# A minibinder against a Neisseria periplasmic protein

The starting design was an 81-residue helical minibinder that rested its first and third helices against a periplasmic protein from Neisseria sp. 3986. All structures and outcomes described here were computed, and none was measured in an experiment.

Target sequence: MKKTFTALLISAAAASPLAMAKDVNIAENTSGLPAAQVENIARAAMALGAKEPLVIQKSADGVRISGSDSAVCQVKLSQDANPKILNVSCKK

Starting design: NISEEELEEIAEEFFEEAAENNPDGKLSKETLEEVKDLFVELAKKKGLPKSKAINAILIFLGELPGDNAPEKLEEIIEKLG

Backbone model:
Amino acid sequence: MKKTFTALLISAAAASPLAMAKDVNIAENTSGLPAAQVENIARAAMALGAKEPLVIQKSADGVRISGSDSAVCQVKLSQDANPKILNVSCKK
Amino acid sequence: NISEEELEEIAEEFFEEAAENNPDGKLSKETLEEVKDLFVELAKKKGLPKSKAINAILIFLGELPGDNAPEKLEEIIEKLG
């Protein structure tokens, strides 16, 4: 009786190239900002300690970025037709 | 204070990604390299902490400056430092 069906699964360690990749894992984005700006603020939030997946939500004077680890970043935007980033600050 | 090596890594990461995400933009590869070098020089001279260095990059990239990109970067860093 042969008990071992050896599927030697070559474990491709799917080391996701997460770090510094072009695509950030954003679970929700209701900011309404252009994709390039969304990427910039998301990368900044990660560099300042937020962990993926990120949630990006519109706030009173900009956007709020929440990481999965309860880190929260506030992005302040100008109030004109082409919003500009004024400040990013993060706290946990 | 952030080290020069860390400043260069931050600049490389953000400015190279901006170039890839803005292929038809006003930031030519030549201009981006000039601005990247200027950023490292100015942030090092001012002794900016990591958080301010990242803010400077974000403010600069969010403005999408064209012909006056080096002057705009100088203004941003002066305000933050």

Binder helix 1 lay across a target helix, with F14 against target R43 and A44. Binder E17 formed a salt bridge with R43, and binder N21 hydrogen-bonded to target E39. Helix 3 reached both that helix and a neighboring strand: binder L58 nestled among target N40, A44, I85 and V88, while binder N55 hydrogen-bonded to target N87 and the V88 backbone.

Each variant was made from the best design so far, called the parent, and compared with it.

## 1. E20H/E63H

Binder E20, on helix 1, had no lasting contact, while E63, on helix 3, leaned against target K84. The variant ranked far lower and was dropped. It could not be placed reliably on the target, so its contacts were unknown. Removing an acid beside a lysine may have hurt, but the swaps were not tested separately.

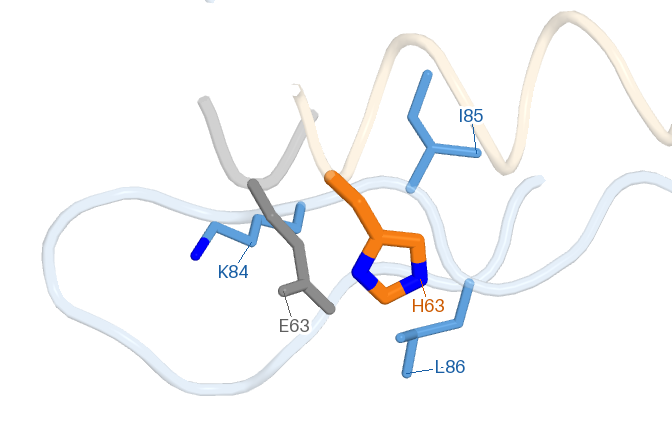
E63H with target K84, I85 and L86, showing the old side chain in gray, the new one in orange and target residues in blue. Only one of the repeated predictions is pictured each time, with dashes for its possible hydrogen bonds; only those that persist from model to model count as bonds in the text.

## 2. S51E/I54V/G62D

Along binder helix 3, S51 grazed target L48, I54 rested on A44, A47 and L48, and G62 brushed Q37 and K84. This combination ranked higher and became the parent.

Binder E51 lay against target L48 and S89 and hydrogen-bonded to the C90 backbone. The smaller V54 kept A44 and L48. Binder D62 lay against target I85 and hydrogen-bonded to its backbone and to Q37. Carboxylates accept hydrogen bonds well, and these probably secured both ends of the contact, although no single swap could be credited.

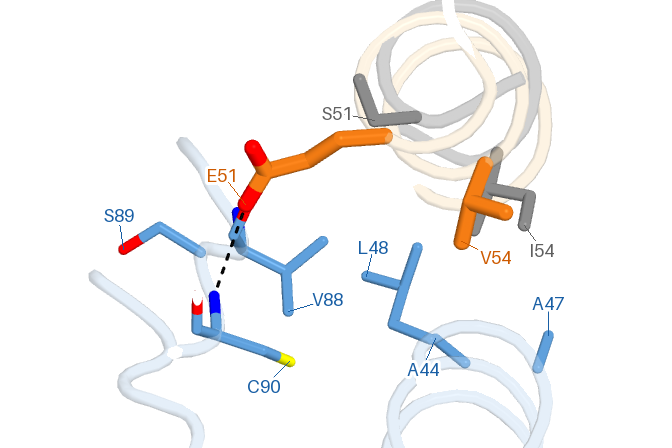
I54V and S51E with target A44, A47, L48, V88, S89 and C90.

## 3. E16A/K50R

Binder E16, on helix 1, had no regular partner, while K50, on helix 3, hydrogen-bonded to the backbone of target A47. The pair ranked far below the parent, which was kept. The binder took a different pose, with its A16 unengaged and R50 only skimming target A47 and L48. Arginine preserves the charge, but its broad, flat tip may have fitted differently here.

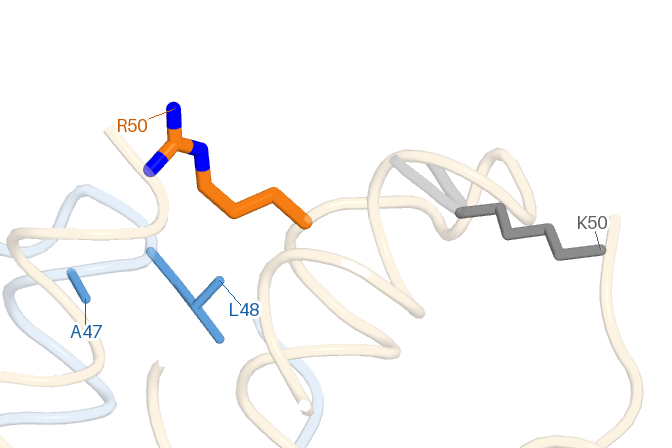
K50R with target A47 and L48, the old binder superimposed on the new pose.

## 4. E13D/P70F

Binder E13, on helix 1, lightly touched target R43, and P70, on helix 4, made no steady contact. The ranking was essentially unchanged, so the parent stayed. Binder D13 still just reached R43, and F70 found no partner, suggesting that neither side chain mattered much in this pose.

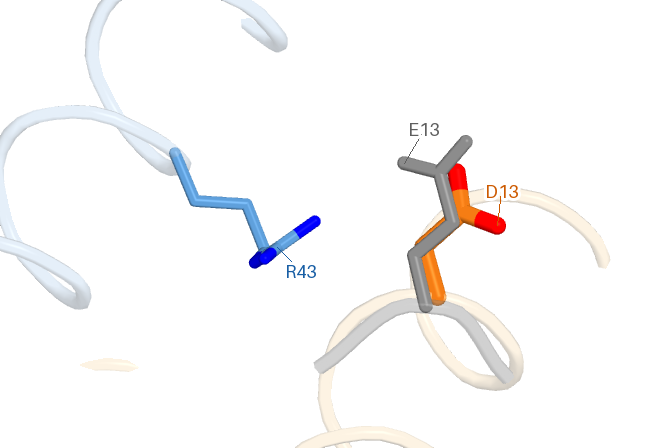
E13D beside target R43.

## 5. E30K/E51M

Binder E30, on helix 2, was unengaged, whereas E51 met target L48 and S89 and hydrogen-bonded to the C90 backbone. This variant ranked level with the parent and was not adopted. Binder K30 remained free, and M51 gave up the hydrogen bond but lay along target L48, S89 and C90. A long side chain able to span this patch seemed to matter more than its charge.

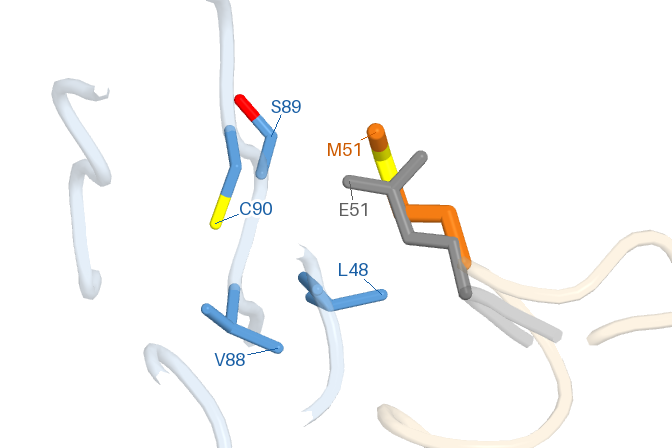
E51M with target L48, V88, S89 and C90.

## 6. E13D/E17A

On binder helix 1, E13 grazed target R43. Binder E17 touched target K22 and formed a salt bridge with R43, but also sat near the like-charged E39. The variant ranked higher, and both swaps were carried forward.

Binder D13 still grazed R43, A17 rested against it, and binder N21 recovered its hydrogen bond to target E39. Since E13D had made little difference in variant 4, E17A was the likelier cause. Shedding bulk and a repelling charge apparently outweighed the lost salt bridge.

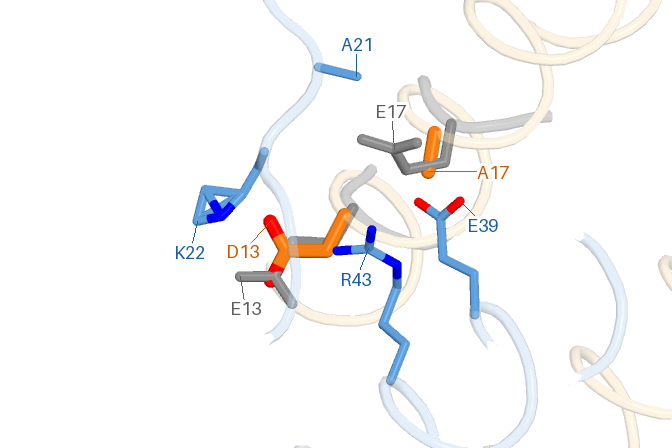
E17A and E13D with target A21, K22, E39 and R43.

## 7. A17Y/N55M

Binder A17 sat against target R43, and N55 hydrogen-bonded to target N87 and the V88 backbone. With these swaps the design ranked far lower and was discarded.

The pose shifted, binder Y17 found no stable contact, and binder N21 lost its bond to target E39. Binder M55 touched N87 and V88, but could not replace the amide's hydrogen bonds. Either crowding at position 17 or unsatisfied polar groups on the strand could have been responsible.

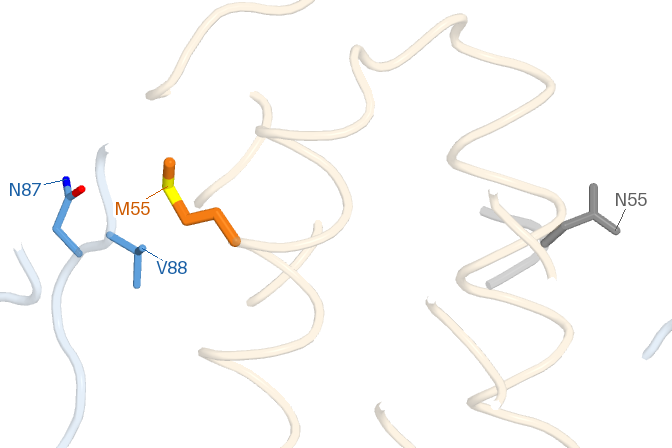
N55M with target N87 and V88, the old binder overlaid on the new pose.

## 8. I10V/A17N

On binder helix 1, I10 rested on target A47 and A17 on R43. The result ranked lower, leaving the parent in place. Binder V10 hardly reached A47, while N17 kept contact with R43 and added a hydrogen bond to it. That bond may have been too little to offset weaker hydrophobic contact or asparagine's poorer fit to a helix.

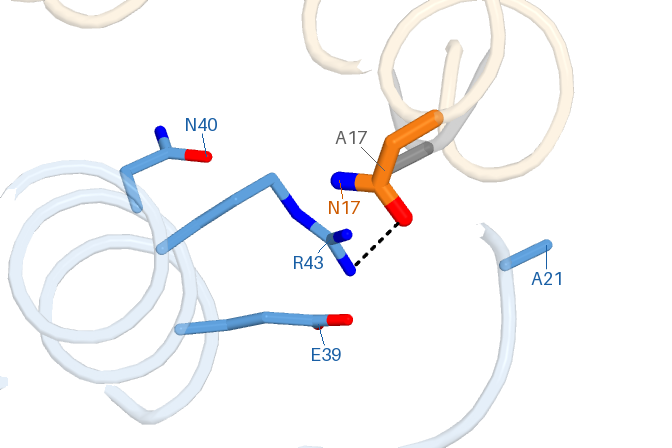
A17N with target A21, E39, N40 and R43.

## 9. E5K/E16A

Neither E5 nor E16, both on binder helix 1, touched the target consistently. The variant ranked higher and took over as parent.

Binder K5 stayed free, but A16 now met target M20 and A21. More of that target loop engaged: binder E12 touched A19 and hydrogen-bonded to its backbone, and binder E33 met S16. A small nonpolar side chain plausibly let the loop settle against the helix, though E5K may have contributed. E16A had also appeared in variant 3, with a different parent, which cast suspicion on K50R there.

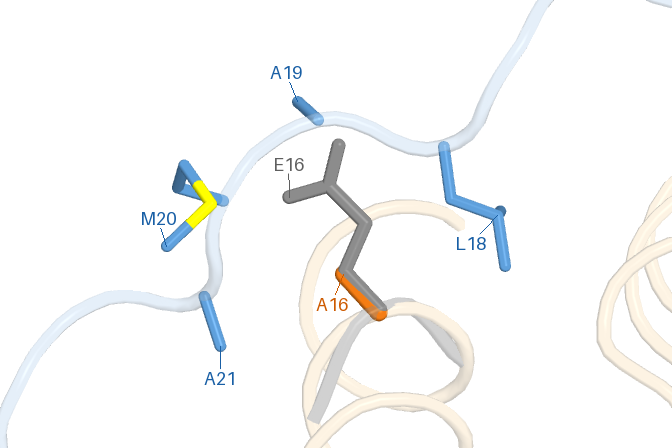
E16A with target L18, A19, M20 and A21, the old binder laid over the new pose.

## 10. E63D/G66E

In this parent, binder E63 and the loop residue G66 both lacked steady target contacts. The variant fell far lower in rank and was set aside. Binder D63 gained a salt bridge with target K84, and E66 remained unengaged, so the contacts did not explain the decline. Aspartate's weak helix preference or the loss of a flexible glycine may have strained the binder.

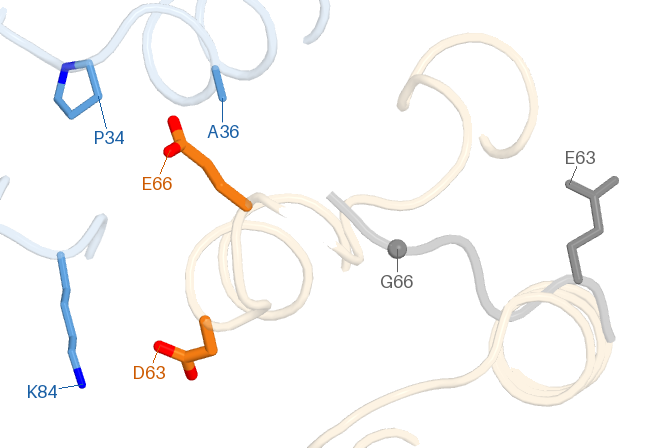
E63D and G66E with target P34, A36 and K84, the old binder superimposed on the new pose.

## 11. P23K/V35L/K50R

Binder P23, in a loop, and V35, in helix 2, had no regular target partners, while K50 now only brushed target A47 and L48. This trio ranked far lower and was not kept.

Binder K23 and L35 remained unengaged, and R50 hydrogen-bonded to the target A47 backbone. The pose shifted, bringing binder P70, L73 and E74 onto target E39, N40 and R43, while binder I10 and E12 lost A47 and A19. The new contacts appeared to be a poor exchange for those of helix 1.

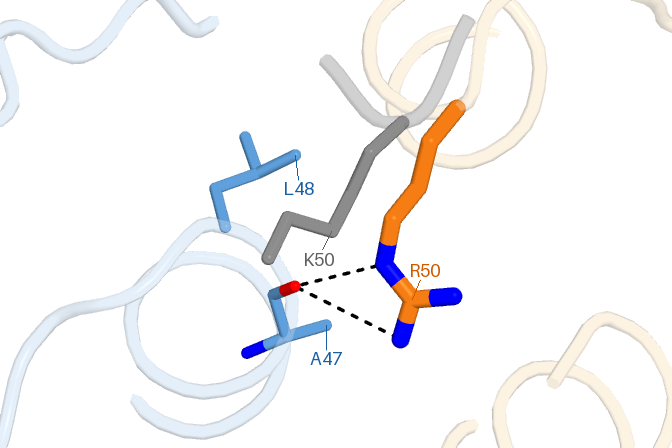
K50R beside target A47 and L48.

## 12. F14M/L32F/E63D

Binder F14 lay on target R43 and A44, L32 on helix 2 grazed target L18, and E63 was free. The parent was retained, as the variant ranked far lower.

Neither binder M14 nor F32 held a target contact, although D63 again paired with target K84. The pose moved, binder P70 and E74 engaged, and I10 and E12 let go. Flexible methionine may have been a poor substitute for a flat ring against arginine, but the other swaps clouded that reading.

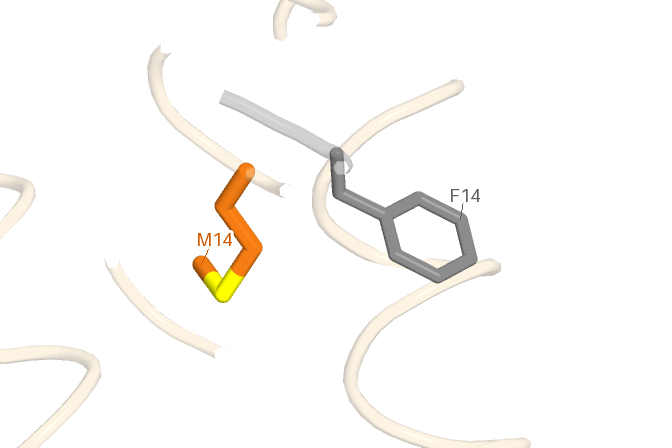
F14M, with the old binder overlaid on the new pose and no target residue near enough to draw.

## 13. A17V/E51D

Binder A17 touched target R43, while E51 spanned target L48 and S89 to reach the C90 backbone. These swaps ranked far lower and went no further.

In the shifted pose, binder V17 lost R43, D51 only skimmed L48, and the I10 and E12 contacts disappeared. Aspartate was probably too short for a patch that both glutamate and methionine had covered. Branched valine may also have sat poorly in helix 1.

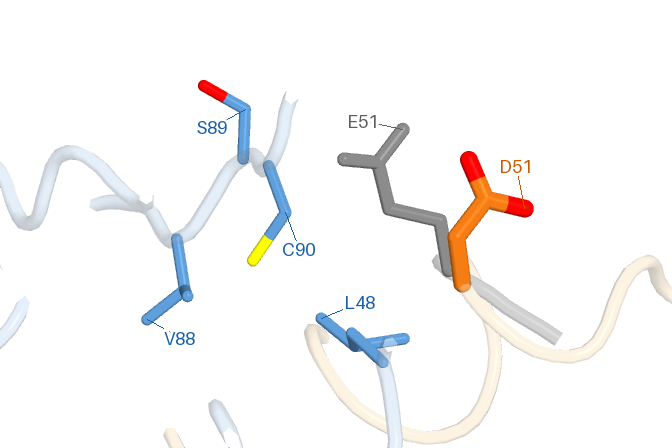
E51D with target L48, V88, S89 and C90.

## 14. A17D/L32I

Binder A17 rested on target R43, and L32 made glancing contact with target L18. The variant ranked lower, so the parent stood.

Binder D17 touched target A21 and restored the R43 salt bridge, but again put an acid near E39. Binder I32 lost its contact, E33 left target S16 and L18, and E12 lost its bond to A19. Added contacts from binder K50 and L58 to target L48 and I41, respectively, evidently did not compensate. Charge repulsion and a loosened target loop were both plausible causes.

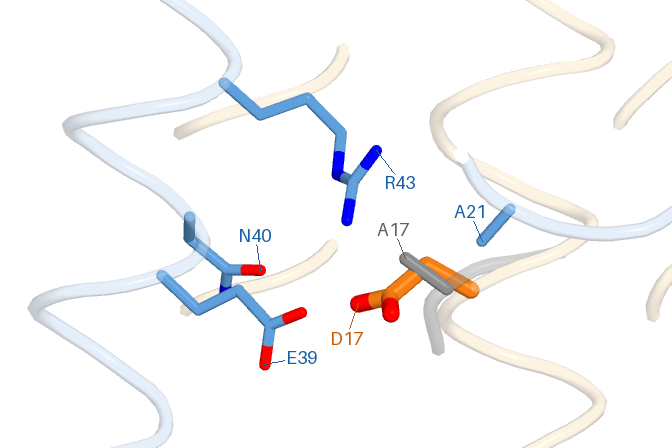
A17D with target A21, E39, N40 and R43.

## 15. V54A/L58I

On binder helix 3, V54 covered target A44 and L48, and L58 lay among N40, A44, I85 and V88. Ranking far lower, this variant was dropped.

Binder A54 kept only L48, and I58 only N40 and I85. The pose shifted and binder I10 and E12 lost their contacts, although binder K50 and E51 gained hydrogen bonds to the target A47 backbone and S89. The smaller and differently branched side chains probably left the hydrophobic center underfilled.

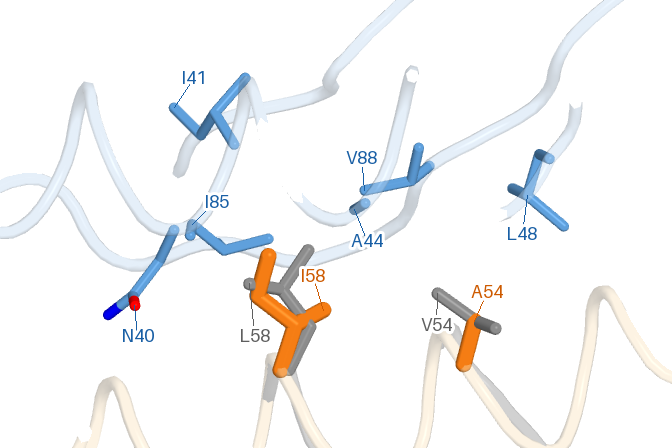
L58I and V54A with target N40, I41, A44, L48, I85 and V88, the old binder laid over the new pose.

## 16. L32F/E33V/V40I

On binder helix 2, L32 brushed target L18, E33 lay against target S16 and L18, and V40 had no steady contact. The design ranked far below its parent and was abandoned.

None of the new side chains engaged the target. The pose shifted, binder E12 lost target A19, and binder D13 lost a hydrogen bond to the target K22 backbone. Helix 2 thus seemed to help hold the target loop, though altered packing within the binder was also possible.

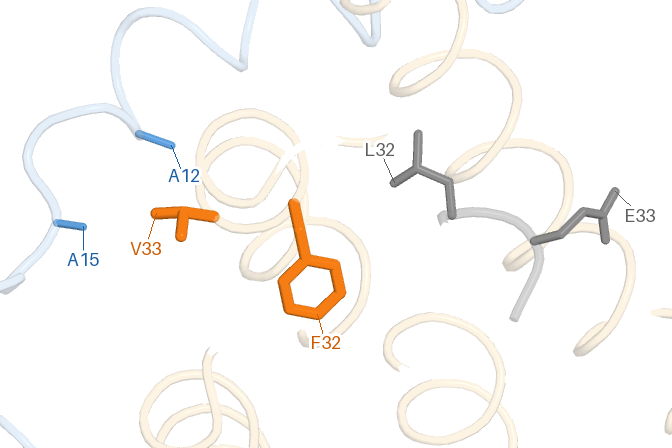
E33V and L32F with target A12 and A15, the old binder superimposed on the new pose.

## 17. N22D/K50R/E63D

Binder N22, in a loop, and E63 had no lasting contacts, while K50 lightly touched target A47 and L48. The variant ranked far lower and did not replace the parent.

Binder D22 and D63 were unengaged, and R50 hydrogen-bonded to the target A47 backbone. As in variant 11, binder P70, L73 and E74 moved onto the target while I10 and E12 came away. Every variant carrying K50R changed pose, suggesting that arginine encouraged another orientation, although it was never tested alone.

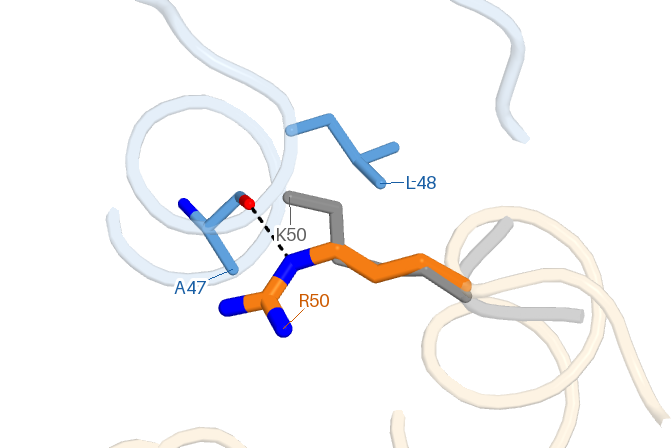
K50R with target A47 and L48.

## The final design

Variant 9 was the best overall, carrying E5K/E13D/E16A/E17A/S51E/I54V/G62D. It ranked far higher than the starting design, and its interface was predicted with confidence.

Final design: NISEKELEEIAEDFFAAAAENNPDGKLSKETLEEVKDLFVELAKKKGLPKEKAVNAILIFLDELPGDNAPEKLEEIIEKLG

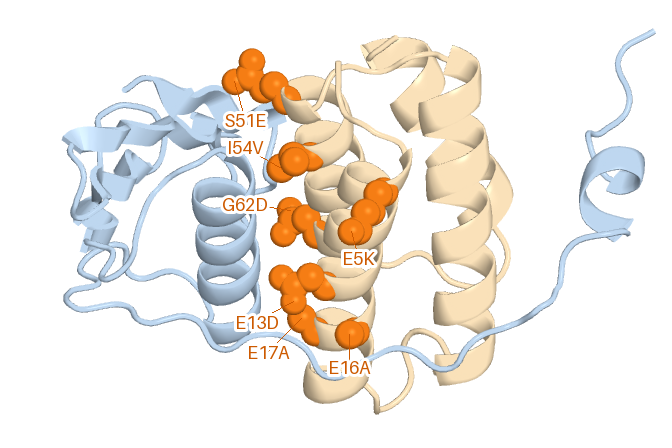
The final complex, with the target in pale blue, the binder in pale orange and side chains that differ from the start as orange spheres.

## What the target wants from a binder

The predictions favored a well-filled hydrophobic center, with binder I10, F14, V54 and L58 covering target A44, A47, L48, I85 and V88, and binder I59 on target L86. Around it, they favored hydrogen-bonding side chains: binder N55 and D62 toward the target strand and adjoining backbone, and binder N21 toward target E39. Position 51 appeared to need length, with glutamate and methionine both serving.

Small side chains were preferred at binder positions 16 and 17. Alanine at 16 accommodated the target loop from S16 to K22, which binder E12, D13 and E33 also held. At 17, between target R43 and E39, every alternative to alanine came in a lower-ranking design.

The predictions argued against trimming the hydrophobic center, shortening position 51, or placing bulk or an acid at 17. Designs with arginine at 50 or replacements for L32 or E63 also ranked lower, though always with other swaps present. A new salt bridge or hydrogen bond was no guarantee of progress: the favored designs kept helices 1 and 3 seated on the target together.